Reshaping a minibinder against a nuclear transport factor 2 family protein

Our target was a nuclear transport factor 2 family protein from Bacteroidota. The site combined strands bearing aromatic side chains, a neighbouring helical stretch and several loops, including the tail of the chain.

Here is the target sequence: MKNTILSLLLILPLLAAGQNTDDLYNTLRAQDSLLFDVGFNTCDVEIFERLVADDFEFYHDQSGITPDKASFIKGTREGLCKLDYQPIRQLDAGSLKVFPLKNNGVLYGALQTGSHRFYAKKGDEPLVLTSSALFDHLWMLEDGEWKLKRVISYAHVPAWK

And here is the starting minibinder, 63 residues in three helices: SIKEKKEKLKKMRSKFDFDFFWSMIFAGSDGDDDKKKKEMRKMANEMIELMFEIQKELEEEEQ

Predicted structure:
């Protein structure tokens, strides 16, 4: 009993500290959901217009560089969203990590990392896995809003090897 | 057969870079060579359709 109480006291500060640091994680997890669950998965290009920073760049390990926001928006509207099959992104459970970026104690951004899978959707049929990848997303805090500034998409693996 | 469809998919992949979805952003981004970009989308759609055919045949074998 005494050792259990002492162990709980030692764990309680760590658990409270973990709970207090989870606010940024939850915020950036919500940004990930806006980007993919709302934007990517429904081809809602207006979400990308709002979430993406004006000086955006996208680095892809197989397709090269999207050098600016206008190219990314056009490519989404005219490429991705013109496919006959609906694209679906699923974040790998437990893979998301968020690291604050501070200057003199002042938060200015966050690095968001993880792994995810991509599927094609055809009506009510079971989803077909097409690929998986790792990602690093740089989010910047601009006038109280989180903007996506850099995407690095890498270690792509096609589903059929 | 499933084996034949998998081999066809593998051959198509040797000619086409395989992150269909993010790669399609790059295919549509510049506006030049619209014909090449339409051909890339057509190839992507054909490969995805083949993946759905394989999945359906596998499901039928489980029943």

A script chose the mutations, making each candidate from the best design so far. Every complex I describe was modelled and every binding outcome predicted, so nothing here was measured.

We began with L9F and N45M. Leu9, in the binder's first helix, rested against target Trp160, while Asn45, in its third helix, hydrogen-bonded to both the backbone and the side chain of target Asp84. The predicted verdict was that binding worsened greatly, and we kept the starting design. The binder could no longer be placed with confidence, leaving no new contacts to inspect. Methionine cannot reproduce those hydrogen bonds, which may have mattered, but the bulkier phenylalanine could also have contributed.

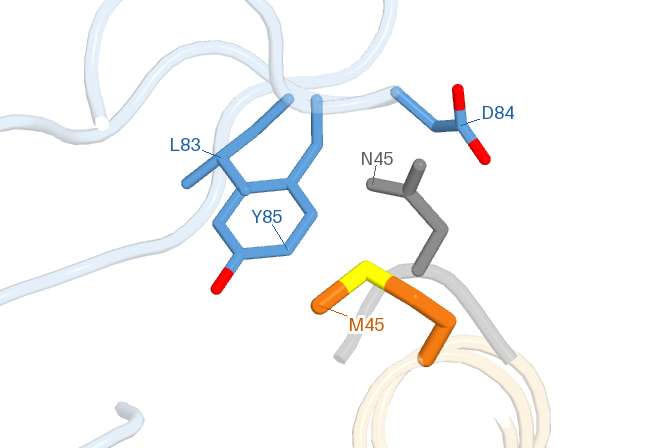
The N45M mutation beside target Leu83, Asp84 and Tyr85, with the old side chain in gray, the new one in orange and target residues in blue. Each close-up shows one of several predicted models, with close polar atoms joined by dashes; only those that persist from model to model count as bonds in the text.

The next candidate put F21Y and I25Y into the second helix. Binder Phe21 sat in a largely hydrophobic pocket that included target Leu80, Leu83, Pro87 and Phe118, and binder Ile25 lay against target Phe72, Gly75 and Leu80. For this pair, the model expected binding to fall, so neither was kept. The binder shifted: Tyr21 touched only target Thr130, Tyr25 moved to target Phe40 and Phe118, and binder Trp22 lost several aromatic partners. Perhaps the pocket had no place for a hydroxyl, or the larger residue at position 25 displaced the helix.

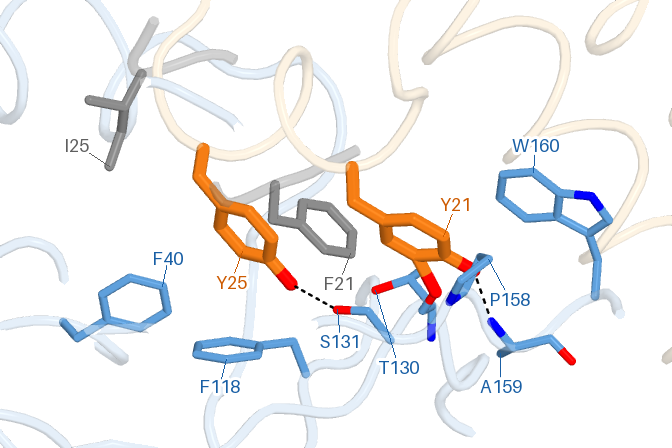
F21Y and I25Y, with the old binder laid onto the new pose, among target residues including Phe40, Phe118, Thr130 and Trp160.

Then came F26K, also in the second helix. The binder's phenylalanine had spread across target Phe58, His60 and the stretch from Ser63 to Thr66. In our computational screen, this mutation was predicted to strengthen binding, and it gave us a new best design so far. Of those partners the lysine retained only Ile65, while binder Phe18 gained target Gln62 and binder Gln55 hydrogen-bonded to the backbone of target Leu127. Touching more of the target was evidently no guarantee of an advantage. A flexible side chain with a polar tip may have suited this partly polar loop better than a rigid ring.

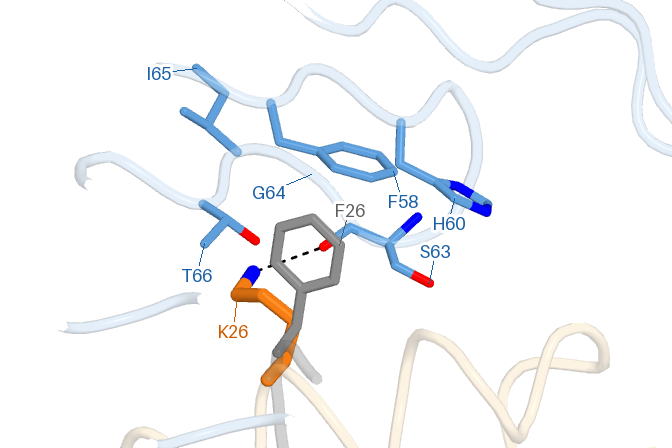
F26K beside target Phe58, His60 and the stretch from Ser63 to Thr66.

On that background we tried K6F and F20P. Binder Lys6, in the first helix, had no lasting contact with the target, and binder Phe20, at the start of the second, leaned on target Thr130. Set against the best design so far, the pair was computed to be better, and both were carried forward. Phe6 now lay against target Trp160, as did binder Gln55, while Pro20 just grazed target Leu83. Covering the tryptophan with another ring could have helped, and proline often fits well in a helix's first turn, but neither mutation was tested alone.

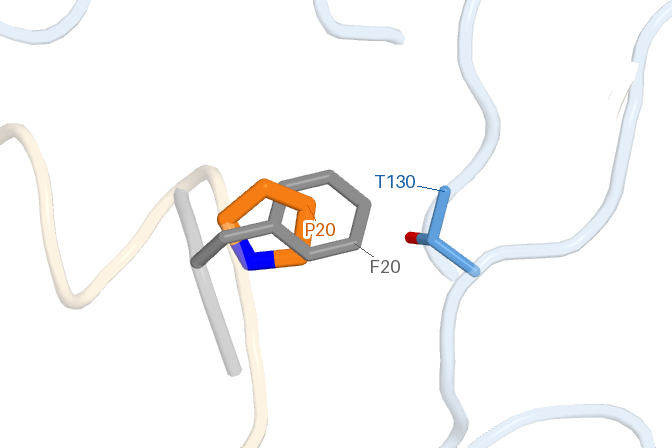
F20P beside target Thr130.

The following candidate combined D17G, F18V, W22G and I25Q. In the binder's first loop, Asp17 brushed target Gln62 and Ser63, and Phe18 rested on Gln62. In its second helix, Trp22 lay among target Phe40, Phe58, His60 and Phe118, and Ile25 still met target Phe72, Gly75 and Leu80. This variant was predicted to bind the target better, and all four mutations joined the best design so far.

Gly17 made no steady contact, Val18 touched target Gln62 and Pro158, and the backbone of Gly22 hydrogen-bonded to target Ser63. Gln25 stayed against the target's helix and added hydrogen bonds to Thr76 and the backbone of Phe72. Meanwhile, binder Asp19 regained contacts with target His60 and His156. Removing the tryptophan may have let the segment settle where its polar groups found partners, although the credit belonged to the set as a whole.

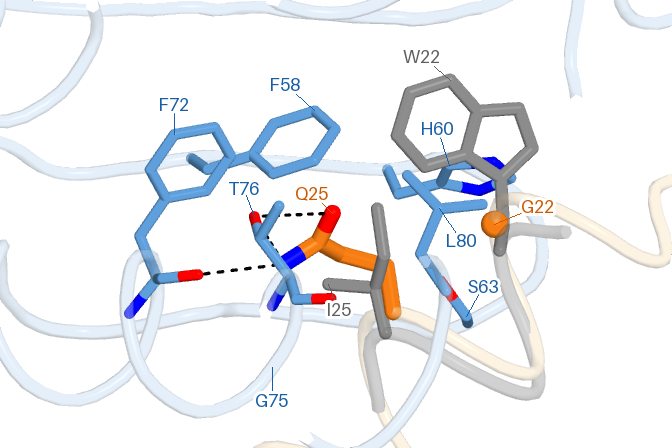
I25Q and W22G among target residues including Phe58, His60, Ser63, Phe72 and Thr76.

We returned to binder position 26 with K26W. By now the lysine lay along target Ser63 and hydrogen-bonded to the backbone of target Ile65. The computed verdict was weaker binding, so the lysine stayed. Tryptophan only skimmed target Thr66, and the hydrogen bond from binder Gly22 to Ser63 disappeared too. Together with the earlier phenylalanine, this suggested that a large ring was a poorer match for that loop than lysine.

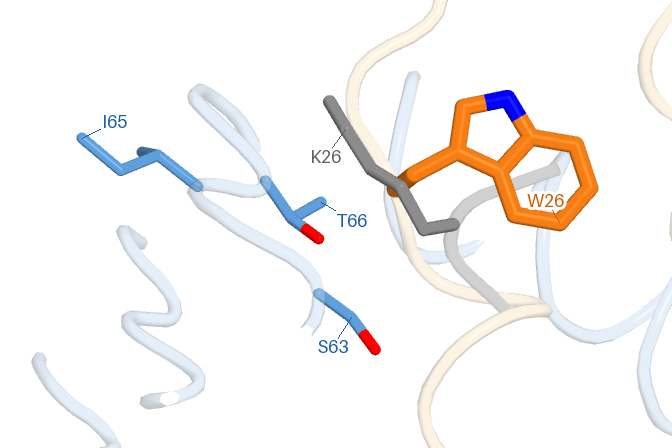
K26W beside target Ser63, Ile65 and Thr66.

Next, K35E reversed a charge in the binder's third helix, where Lys35 had no regular partner on the target. The model expected binding to hold, and we did not adopt the mutation. Glutamate found no partner either, so the position was probably too far from the interface for its charge to matter.

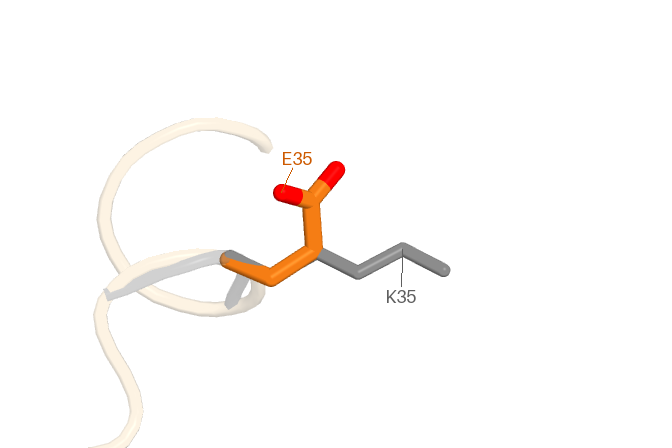
K35E, with no target residue close enough to be drawn.

With M24Y we were back in the second helix, where binder Met24 lay over target Gly79 and Leu83. The screen predicted that this would weaken binding, and methionine remained. Tyrosine touched the same two residues, but binder Asp19 lost its contact with target His60 and its hydrogen bond to target His156, and binder Phe21 lost target Phe118. The stiffer ring may have kept its own place at its neighbours' expense.

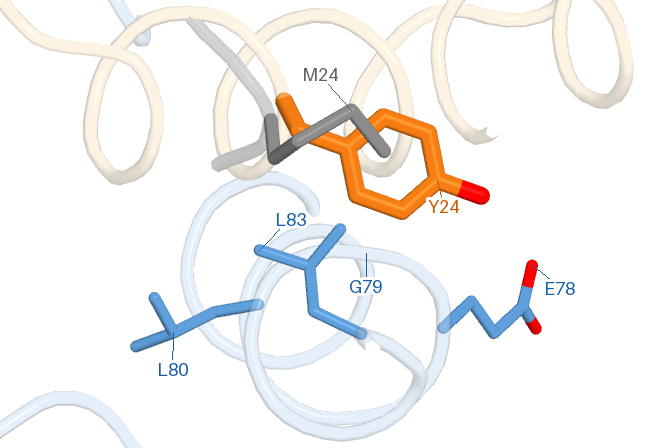
M24Y beside target Glu78, Gly79, Leu80 and Leu83.

Another candidate paired F21R with M24F, changing both the binder's pocket phenylalanine and that same methionine over target Gly79 and Leu83. Compared with the best design so far, it came out far worse in the prediction and was dropped. Arg21 touched target Phe40, Leu80 and Phe118 but gave up Leu83, Pro87, Tyr119, Ala120 and Thr130. Phe24 kept the methionine's partners and added target Leu80. Burying a charge among hydrophobic residues was a likely cost, though the tyrosine result suggested that a ring at position 24 could share the blame.

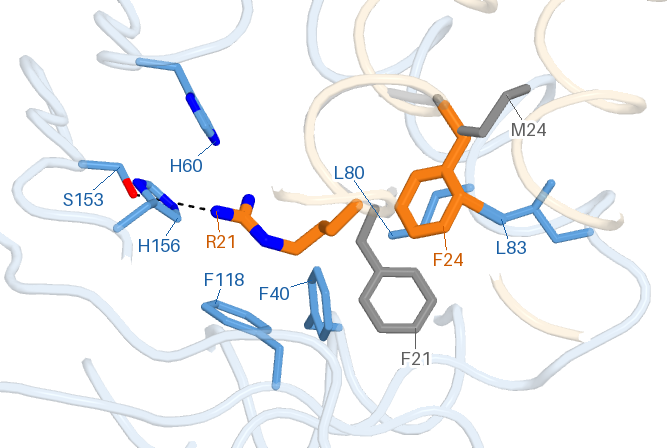
F21R and M24F among target residues including Phe40, Leu80, Leu83 and Phe118.

K56R changed a lysine in the binder's third helix that had no persistent target contact. The variant was modelled as binding about equally well and was not retained. Arginine formed a salt bridge with target Glu125 but also came near the positive charge of target Lys122, so attraction and repulsion may have cancelled.

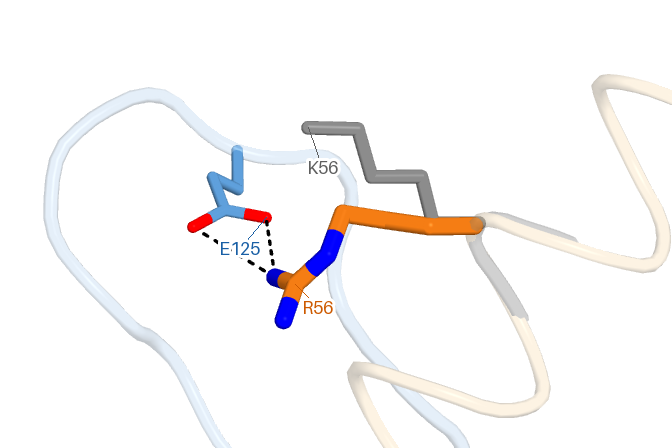
K56R beside target Glu125.

We then tried R13H, D30K, F52M and L58A together. In the first helix, binder Arg13 touched target Pro158 and hydrogen-bonded to the backbone of target Ala159, while binder Asp30, in a loop, grazed target Lys74. In the third helix, binder Phe52 nestled among target Tyr85, Ala120, Lys121, Lys122 and Val128, and binder Leu58 met target Trp160. The predicted verdict was a large loss of binding, and none was kept.

His13 merely brushed Trp160, Met52 held only Val128, and Lys30 and Ala58 had no stable contacts. Binder Gln25 also lost part of its hold on the target's helix. Thinning several patches at once probably explained the loss, but I could not assign it to any one mutation.

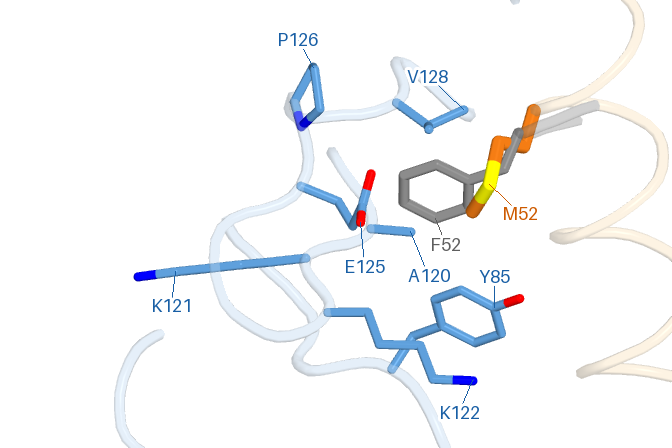
F52M among target residues including Tyr85, Ala120, Lys121, Lys122 and Val128.

F6M replaced the binder's first-helix phenylalanine that lay on target Trp160. In the screen, binding was predicted to be essentially unchanged, and Phe6 stayed. Methionine met the same tryptophan, suggesting that a sizeable hydrophobic side chain could serve here without being aromatic.

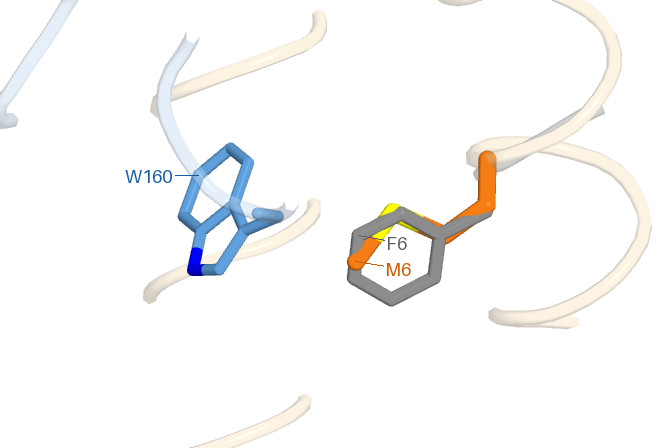
F6M beside target Trp160.

At the end of the binder's second helix, S29A changed a serine that rested against target Ser71. It was computed to be about equivalent to the best design so far, which we kept. Alanine preserved the contact, so the binder's hydroxyl probably contributed little.

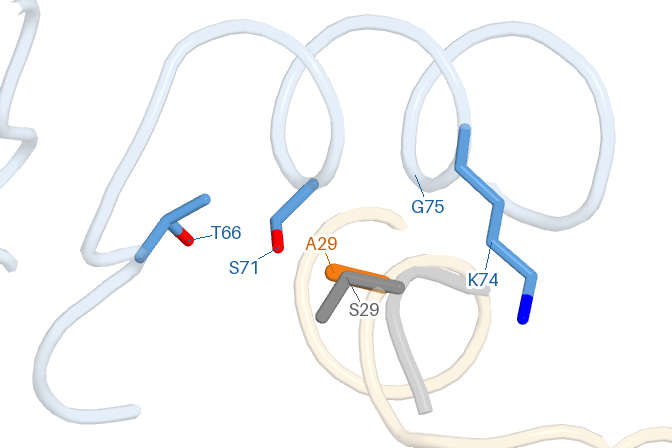
S29A beside target Thr66, Ser71, Lys74 and Gly75.

M12L lay in the first helix, where binder Met12 made no consistent contact with the target. This variant was expected to bind about as well, and we left it aside. Leucine did not engage the target either, as one might expect of a conservative swap outside the interface.

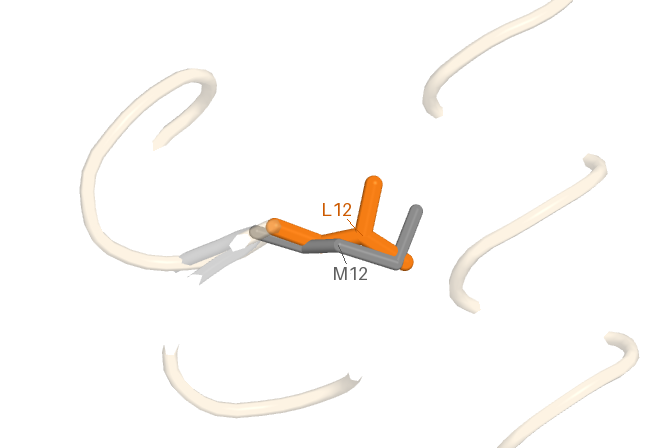
M12L, with no target residue near enough to be drawn.

R41E reversed another third-helix charge, at a binder arginine that lay against target Lys82. The modelled verdict was steady binding, so Arg41 remained. Glutamate still touched Lys82 but sat near the negative target Asp84, while binder Asp32 gained a salt bridge with target Lys74. With both signs nearby on the target, neither charge seemed to have a clear advantage.

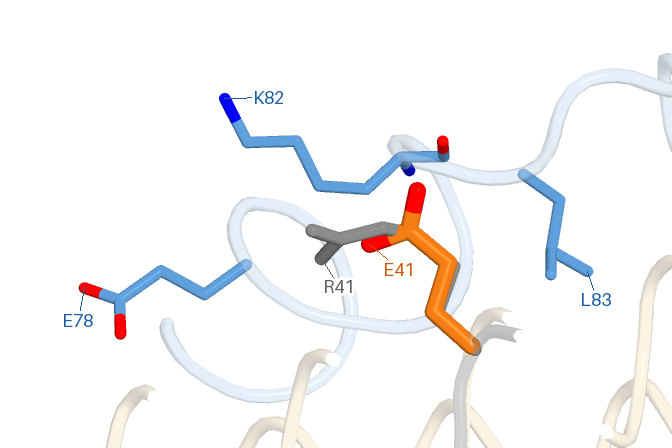
R41E beside target Glu78, Lys82 and Leu83.

G28A added a methyl group in the second helix, where binder Gly28 lightly touched target Lys74, Gly75, Glu78 and Gly79. Here the model expected binding to stay about level, and we kept glycine. Alanine made firmer contact with Gly75 and Glu78, but binder Asp19, Gly22 and Gln25 each lost a hydrogen bond to the target. The gains may simply have been offset by those losses.

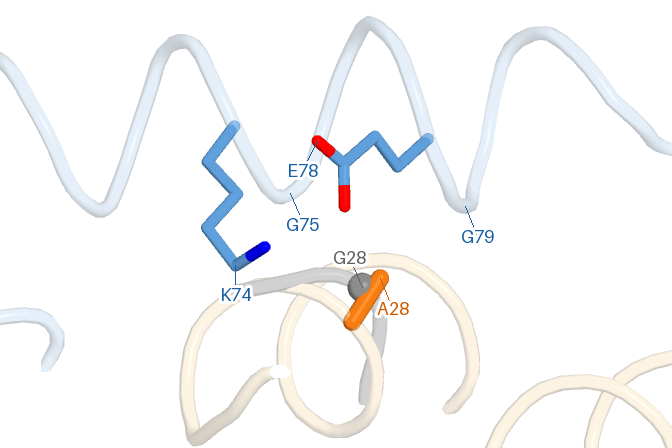
G28A beside target Lys74, Gly75, Glu78 and Gly79.

I54R changed an isoleucine in the binder's third helix that pressed against target Trp160. Our screen predicted weaker binding, and the mutation was discarded. Arginine scarcely reached the tryptophan, and other contacts rearranged, with binder Arg13 losing its hydrogen bond to target Ala159. A compact hydrophobic side chain likely covered that ring better than a long, charged one.

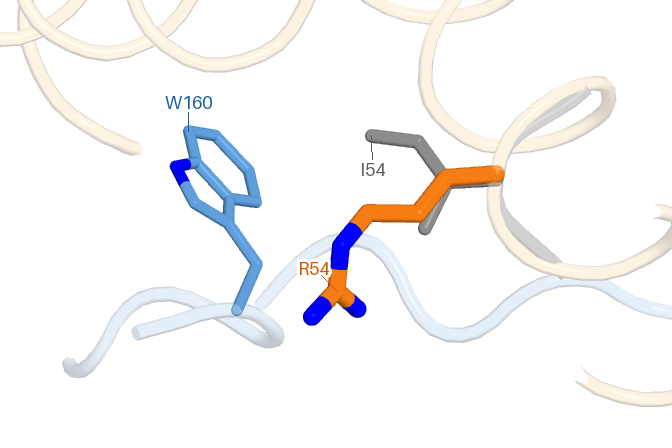
I54R beside target Trp160.

The best design overall was therefore the fifth candidate, carrying K6F, D17G, F18V, F20P, W22G, I25Q and F26K. It was predicted to bind far better than the starting design, and its interface was modelled with confidence.

Here is its sequence: SIKEKFEKLKKMRSKFGVDPFGSMQKAGSDGDDDKKKKEMRKMANEMIELMFEIQKELEEEEQ

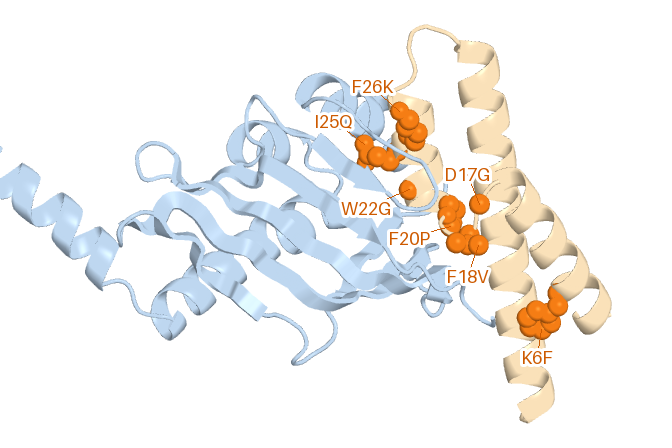
The whole final complex, with the target in pale blue, the binder in pale orange and the side chains that differ from the start as orange spheres.

So what did this target want from a binder? The predictions favored hydrophobic contact in three places. Binder Phe21 occupied the pocket around target Leu80, Leu83 and Phe118, with a flexible methionine nearby at position 24. Binder Phe52 lay between target Tyr85 and Val128. And binder positions 6, 9, 51, 54 and 58 surrounded target Trp160, with either phenylalanine or methionine serving at 6.

Around those patches, the predictions favored a design with small or polar binder residues: Asp19 at target His60 and His156, Gly22 and Lys26 along the target's Ser63 loop, Gln25 at target Thr76, and Asn45 at target Asp84. Among these, only position 26 was tested alone, and the case for Phe21 and Phe52 likewise rested on contacts and combined mutations.

The predictions argued against large rings at binder positions 24 and 26 and arginine at 54, and, less directly, against a polar or charged group at 21 or methionine at 45 or 52. Changes of charge at the rim made little predicted difference, and an added contact offered no clear benefit when neighbouring hydrogen bonds were lost along with it.